The starting design is a 72-residue minibinder against a DUF559 domain-containing protein from Scardovia.

Target sequence: MVEMVSPPGLMLFRQPGKFEIMRYAAWERQQEALQVCSGMQMRTKHCIVASHYTAAALLGVPVPKRKPGRSFLVVRHKKDRIRLKNVSCRYWKNLDIPGALVDMGDFQCVSPEALFVQMSMELSLEQLIIFGDSLICRDRRLRLTTIRNIRHFIMLCDRCRGIRKCIKALFRMCEGTDSPQETKLRLDLIRYGLPNPCVNHLLNNNYIDLSYPESKIGIEYDGLHHLGQISKDHERANGIQAEGWHILTVDKYITRNWASFIKFIINLYDLLRMRNTSKISLLRIPLSVPQICDRRRRL

Starting binder sequence: MSSDSDPEFRRRADRAVERAMEALASNDIRELRRAIKEIEKVIKRASGRVRKIALKILRLLVNRLRLRLAKQ

Computed backbone of the complex, before any changes:
């Protein structure tokens, strides 16, 4: 049975760190989904199987697309479809694949691997990569699976819709990420022709969000406190700078303003060129996400 | 002094959250009712982020109690 424990030591009057924020959000989504699914199960004679957006909530994984007010179920046979208000119930043949289901006690849920395949039909390629990175994230309390396990499940799928998109997403997915925003930024760097950055490089007990370690350049997304205490965040920053690293900070205002983002990209490119022996080229027109998922376009 | 800076209120708020988590885990009607009352007291005095969190916890508790009573 998959479970998310209550956030231990939730302190209402202390500024939370980014892991605490994400863990609480996941716990809240899980609690809400558990209550909804328990209610549906009480009104249904057969064991329900939660799927798609409902399964994502039960597993505590964020989805970059929203379907408010609806619940999602799947069944093994079309004759078993359930008709309830605000409930989508679909036939899904892949329920028979070993590892397609996890036990939630009174009901079942699709596994993280099966969920990845299901969401390939719901999400864009970019959204699927962001979602997939969340399934394989660094935080052990949130991590649900591995790239290897996802590939294994996909190999068992026979002529399932969305498998090509899954394979493309797997090319750019990265284990050990911390947030959807960091994955989005990483993909954008690659789209402009910059090298694929290292995710969560460890430097003297500090993880750097995105980095080019050979060049000692780090990139941090400034929307969350890493440690949740200002003095400890300053100590972290000082230690990183003492190791000769140059840290660039981005936030939502920079990433959502084209001019500001281009200035950031140019600044990063200039730093990389000055500190890196490898030749790099900045693209004037960024590649699309499908283009960077083409194996023939090695960056 | 404001409610959010009052040490006694802070301790009461932390205890109310702890009681809420225990009630959600036990699924016991009496514990759920008690947790609801305590969280409501926090909501009355809380502001900002603290109030938002307390309201979300209250929603969870109320919905859980409704489900538990429906099973009777």
């Amino acid at each position: 049975m998959v479970e998310m424990v209550s956030p231990p030591g939730l302190m209402l009057f202390r500024q939370p760190g980014k892991f605490e924020i994400m863990r609480y959000a996941a716990w809240e989504r899980q609690q809400e989904a558990l209550q909804v699914c328990s209610g549906m199960q009480m009104r249904t004679k057969h064991c329900i199987v939660a799927s798609h957006y409902t399964a994502a909530a039960l597993l505590g994984v964020p989805v970059p697309k929203r379907k408010p007010g609806r619940s999602f179920l799947v069944v093994r046979h079309k004759k078993d479809r359930i008709r309830l208000k605000n409930v989508s119930c679909r036939y899904w043949k892949n329920l028979d694949i070993p590892g397609a289901l996890v036990d939630m006690g009174d009901f079942q849920c699709v596994s993280p691997e099966a969920l990845f395949v299901q969401m390939s039909m719901e999400l864009s390629l970019e959204q699927l990569i962001i979602f997939g990175d969340s399934l394989i994230c660094r935080d052990r309390r949130l991590r649900l699976t591995t790239i290897r396990n996802i590939r294994h499940f996909i190999m068992l799928c026979d002529r399932c819709r969305g498998i090509r998109k899954c394979i493309k997403a797997l090319f750019r997915m990265c284990e050990g990420t911390d947030s959807p925003q960091e994955t989005k930024l990483r993909l954008d760097l690659i789209r402009y022709g910059l090298p694929n950055p290292c995710v969560n490089h460890l430097l003297n007990n500090n993880y750097i969000d995105l980095s080019y370690p050979e060049s000692k350049i780090g990139i941090e997304y400034d929307g969350l406190h890493h440690l949740g205490q200002i003095s400890k965040d300053h100590e972290r920053a000082n230690g990183i700078q003492a190791e000769g690293w140059h840290i660039l900070t981005v936030d939502k205002y920079i990433t959502r303003n084209w001019a500001s983002f281009i200035k950031f990209i140019i600044n990063l490119y200039d730093l990389l060129r000055m500190r890196n022996t490898s030749k790099i080229s900045l693209l004037r027109i960024p590649l699309s996400v499908p283009q960077i998922c083409d194996r023939r376009r090695r960056l | 002094m404001s409610s959010d800076s009052d040490p006694e209120f802070r301790r009461r708020a932390d205890r109310a959250v702890e009681r809420a988590m225990e009630a959600l885990a036990s699924n016991d009607i009496r514990e759920l009712r008690r947790a609801i009352k305590e969280i409501e007291k926090v909501i009355k005095r809380a502001s900002g982020r603290v109030r938002k969190i307390a309201l979300k916890i209250l929603r969870l508790l109320v919905n859980r109690l409704r489900l538990r009573l429906a099973k009777q």

The binder meets the target with helices 1 and 3. Its D4, F9, R10, A13, V17, V50 and I53 gather around a target loop carrying L10, L12 and F13, whose backbone takes a hydrogen bond from binder R49. Binder M21 and L24 lie against target W27, while L60, R64, L67 and K71 follow the target's helical surface from W27 past Q35 to M42.

All structures and outcomes here are model predictions, and experiments might show otherwise. Each variant is built on the incumbent, the best design so far, and compared with it.

## Variant 1: R64->Q

R64->Q, in helix 3, is predicted to make the binder superior to the starting design at binding the target. Arginine hydrogen-bonds to target Q31 and Q35 and lies against the latter; glutamine keeps only the bond to Q35. Binder M21 gains contact with target P8 and Y24, and the backbone of binder L60 bonds to Q35, although binder K71 leaves target M42. The shorter, neutral side chain may let the helices settle together more comfortably. Q64 is carried forward.

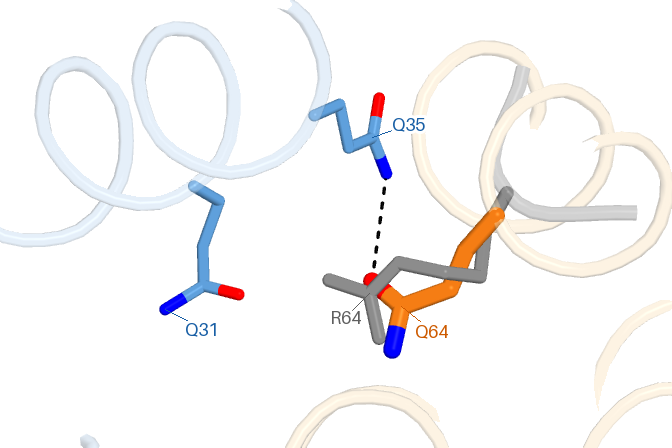
R64->Q beside target Q31 and Q35, with the old side chain gray, the new one orange and target residues blue. Here and below, any dashes link polar atoms that lie close in one sampled model; the description keeps to bonds found in a majority of the models.

## Variant 2: R10->Q and L55->K

Together, R10->Q in helix 1 and L55->K in helix 3 are predicted to make the design bind better. Binder position 10 touches target F13 before and after, and position 55 has no lasting target contact either way. Binder R49 gains hydrogen bonds to the backbone of target M11 and R14, while binder D14 loses its hold on M11 and L12. Neither substitution can be credited alone, and both enter the incumbent.

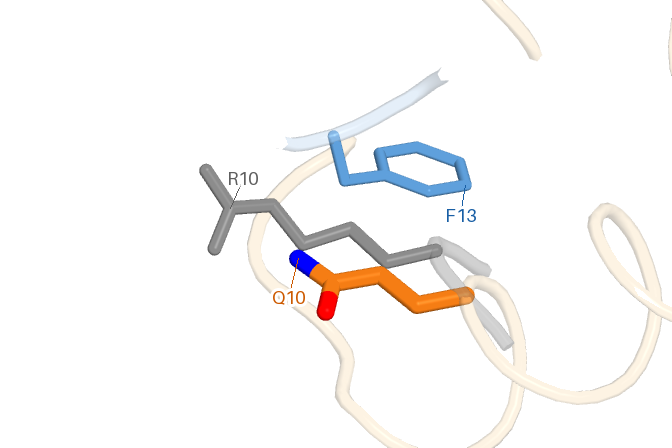
R10->Q beside target F13.

## Variant 3: V50->W

The V50->W variant is predicted to bind much less avidly than the incumbent. From helix 3, tryptophan keeps valine's contacts with target L12 and F13 and also reaches P16. Binder Q10 and D14 gain loop contacts, but D4 and F9 lose target F13, and R49 loses its bond to M11. The bulky ring probably crowds the residues enclosing F13. V50 stays.

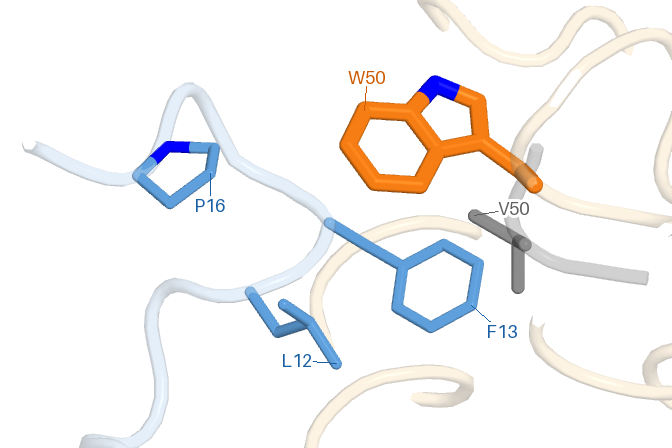
V50->W with target L12, F13 and P16.

## Variant 4: L67->A

With L67->A, the binder is expected to bind far less tightly. In the incumbent, this leucine late in helix 3 rests against target Q35 and M42, which alanine is too short to engage. Binder N63 also loses Q35, and R49 its bond to the target R14 backbone. New contacts from binder K56 to target E28 and from binder R59 to target E32 apparently cannot replace the hydrophobic support. L67 stays.

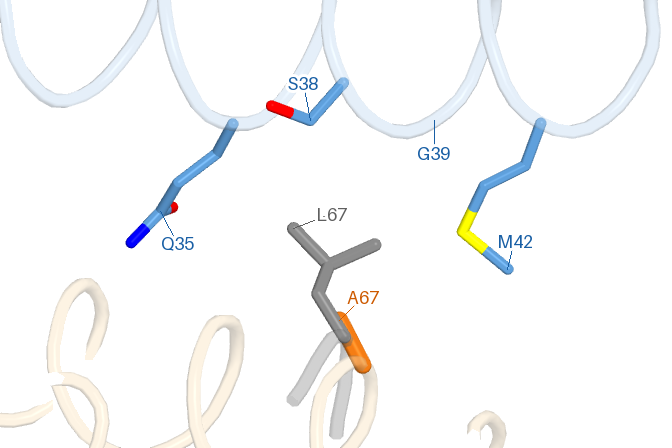
L67->A with target Q35, S38, G39 and M42.

## Variant 5: Q10->E

Q10->E is computed to be roughly neutral for binding. Glutamate lies against target F13 as glutamine does, which suggests that this contact relies on the carbon stem they share. Binder D14 gains a bond to the target L12 backbone, while binder D4 loses F13 and R49 its bond to M11. The incumbent keeps Q10.

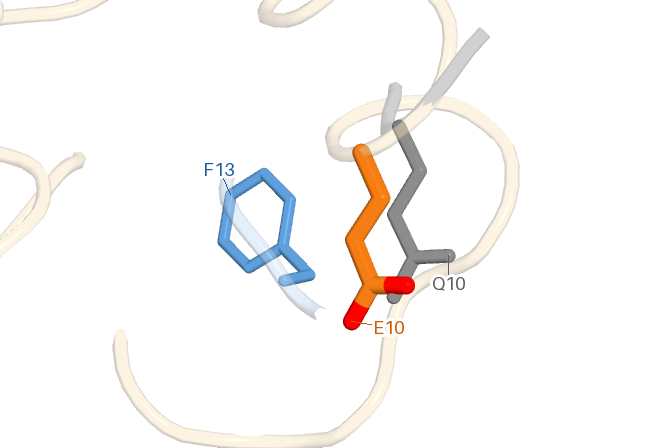
Q10->E beside target F13.

## Variant 6: N63->D

N63->D greatly weakens predicted binding. The helix 3 asparagine sits against target Q35 and hydrogen-bonds to it, whereas aspartate only grazes it. Binder M21 also loses target Y24, and R49 its bond to R14. Aspartate is similar in size but lacks a side-chain hydrogen-bond donor, and its charge may be unwelcome on a target helix carrying E28 and E32. N63 stays.

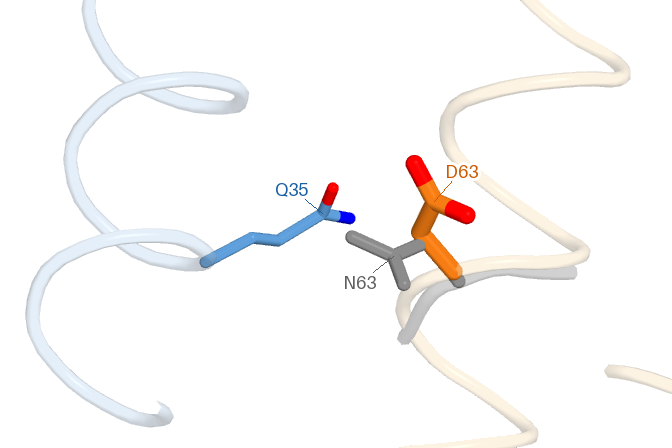
N63->D beside target Q35.

## Variant 7: A70->V

In predicted binding to the target, A70->V leaves the design inferior to the incumbent. Both residues merely brush target M42 from the end of helix 3. Binder D14 gains a bond to target L12 and R49 loses its bond to M11, but that also happens with Q10->E, which ranks level with the incumbent, so the contacts do not explain the decline. Valine's lower helix propensity may contribute. A70 stays.

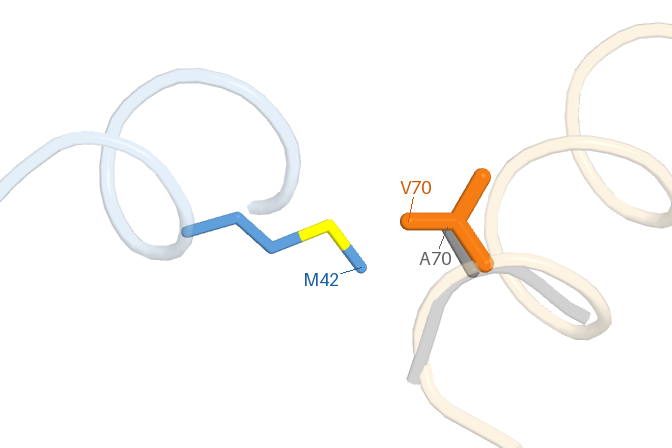
A70->V beside target M42.

## Variant 8: M21->F

M21->F, in helix 1, is predicted to make the design bind worse. Methionine nestles among target P7, P8, Y24 and W27. Phenylalanine keeps P7 and W27 and reaches L10, but gives up P8 and Y24. A flexible chain seems to follow this uneven hydrophobic surface better than a rigid ring. M21 stays.

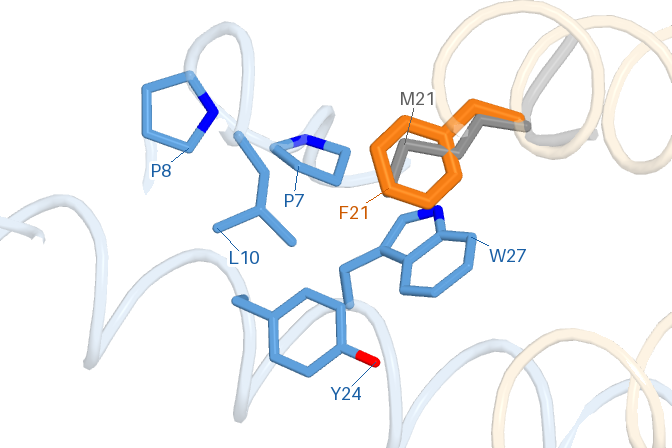
M21->F among target P7, P8, L10, Y24 and W27.

## Variant 9: A13->V and K71->R

The variant combining A13->V and K71->R is predicted to bind far less avidly than the incumbent. In helix 1, valine still touches target F13, but binder D4, F9 and Q10 lose that ring as V17 and I53 pick it up, and binder D14 pairs with target R14. At the end of helix 3, arginine keeps lysine's contact with target M42 but not its salt bridge to D106. Either the rearrangement around F13 or the lost bridge could be responsible. Neither substitution is kept.

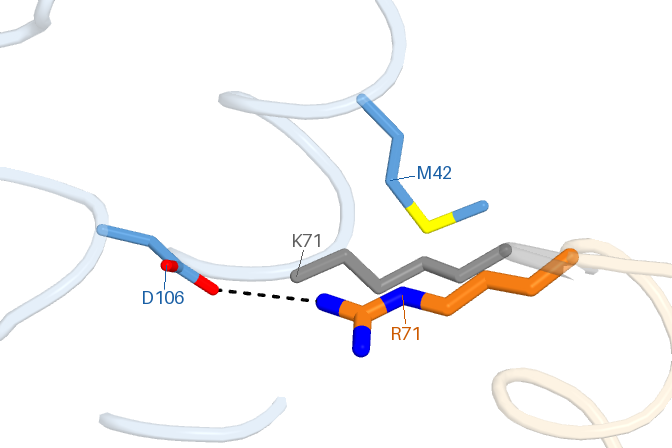
K71->R with target M42 and D106.

## Variant 10: Q10->F and I57->F

With Q10->F and I57->F, the binder is expected to bind less tightly. F57 in helix 3 meets target Y24 and W27, where isoleucine only skims Y24. Binder F10 keeps the contact with target F13, but binder D4, F9 and A13 lose it. The added aromatic contact may come at the expense of the fit around F13, though the two effects cannot be separated. Both substitutions are dropped.

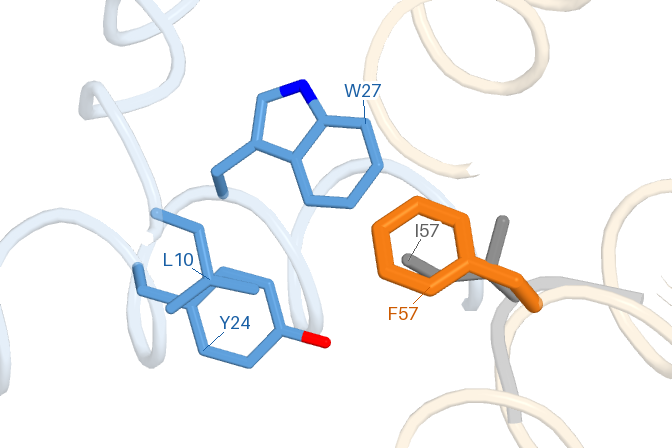
I57->F with target L10, Y24 and W27.

## Variant 11: V50->I and L60->R

V50->I and L60->R together are computed to be highly detrimental to binding. In the incumbent, these helix 3 residues serve different patches: V50 meets target L12 and F13, and L60 lies across W27, Q31 and E32. The variant has no reliable predicted placement, so its contacts are unknown. Extra bulk at 50 or a long, charged side chain at 60 could each spoil the fit. The incumbent stands.

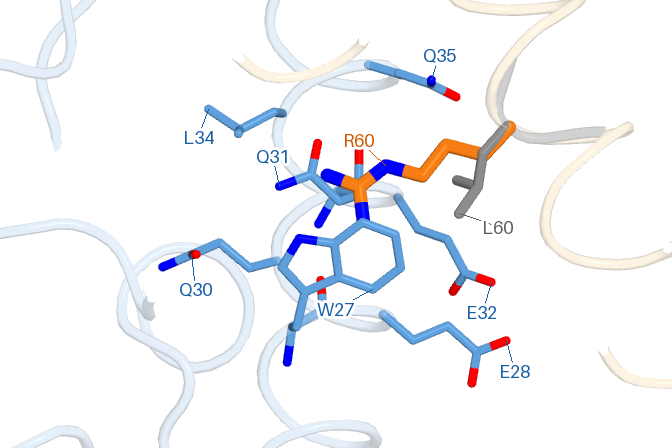
L60->R, with the variant laid onto the earlier design's pose, near target W27, E28, Q30, Q31, E32, L34 and Q35.

## Variant 12: A13->D

A13->D sharply weakens modelled binding. Alanine sits against target F13, while aspartate holds no lasting target contact. Binder D4 and F9 lose F13, V17 shifts from target L12 to F13, and binder Q10 and D14 engage target R14. A carboxylate is a poor partner for an aromatic face, and the similar rearrangement in the variant containing V13 suggests that space is tight too. A13 stays.

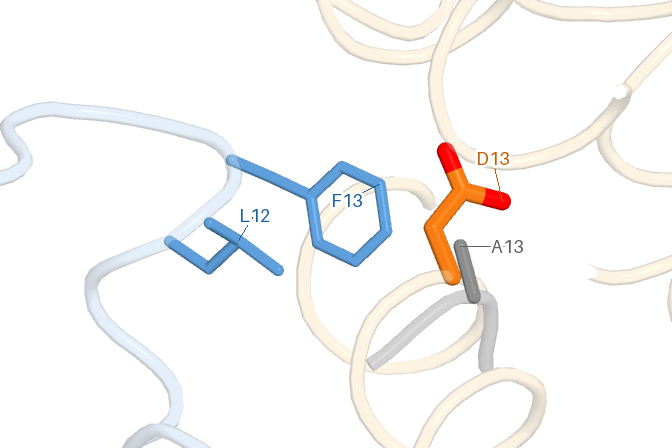
A13->D with target L12 and F13.

## Variant 13: Q64->H

Q64->H is expected to make the binder inferior to the incumbent at engaging the target. Glutamine's hydrogen bond to target Q35 gives way to a glancing contact, and binder M21 loses target Y24. Since arginine also bonds to Q35 yet ranks below glutamine, the position seems to favor making that bond without extra length or charge. Q64 stays.

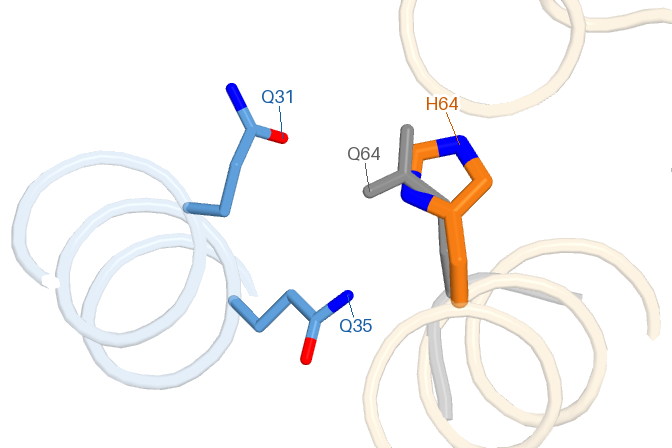
Q64->H with target Q31 and Q35.

## Variant 14: D14->Q

D14->Q, in helix 1, is predicted to make the design bind better. Aspartate hardly reaches target L10, L12 and F13. Glutamine hydrogen-bonds to the backbone of L10 and L12 and lies against M11, although binder R49 gives up its bond to M11. The longer reach and an amide that both donates and accepts probably suit the exposed loop backbone. Q14 joins the incumbent.

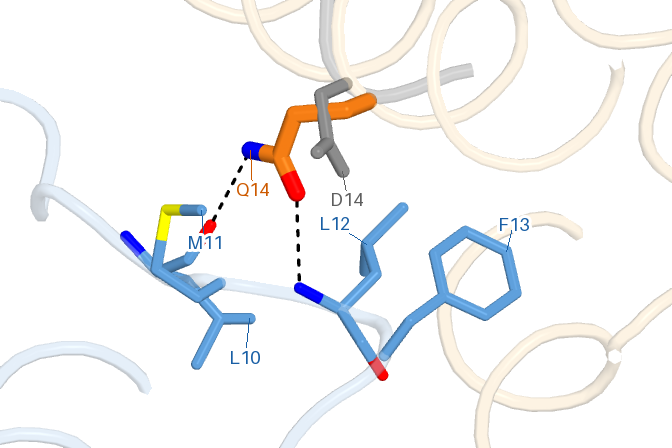
D14->Q with target L10, M11, L12 and F13.

## Variant 15: L60->M

The L60->M variant is predicted to bind less avidly than the incumbent. Methionine keeps leucine's contacts with target W27, Q31 and E32 and the backbone bond to Q35, and adds E28. The contacts offer no clear reason for the decline, though a more flexible side chain may cost more to hold in place. L60 stays.

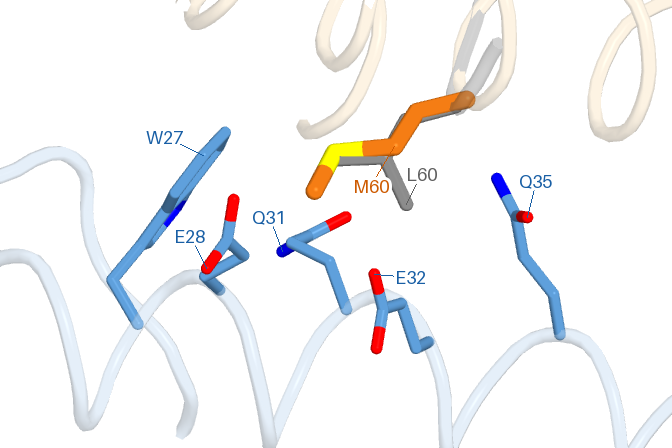
L60->M with target W27, E28, Q31, E32 and Q35.

## The resulting design

The best design is variant 14, carrying R10->Q, D14->Q, L55->K and R64->Q. It is predicted to bind far better than the starting design, with a confidently modelled interface.

Final binder sequence: MSSDSDPEFQRRAQRAVERAMEALASNDIRELRRAIKEIEKVIKRASGRVRKIAKKILRLLVNQLRLRLAKQ

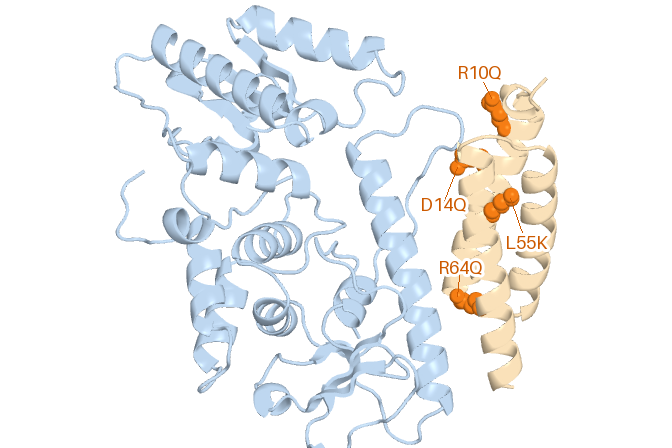
The whole final complex, with the target pale blue, the binder pale orange and the side chains that differ from the start as orange spheres.

## What this target wants

At the target's loop, the predictions favor a close fit around L12 and F13, with small A13 and compact V50 supported by binder D4, F9, Q10, V17 and I53. Glutamate serves about as well as glutamine at binder position 10. The loop's backbone is best met by Q14 and R49 on the binder.

On the target's helical surface, they favor a flexible methionine at binder position 21 beside Y24 and W27, leucines at 60 and 67, and neutral amides, N63 and Q64, bonding to target Q35. Binder K56 and K71 supply salt bridges to target E28 and D106, though neither is tested alone.

The predictions argue against aspartate at binder positions 13 and 63, tryptophan at 50 and shortening L67 to alanine, and less strongly against F21, M60, H64 and V70. Added contact alone is a poor guide: every variant in which binder F9 loses target F13 is predicted to bind worse, whatever it gains elsewhere.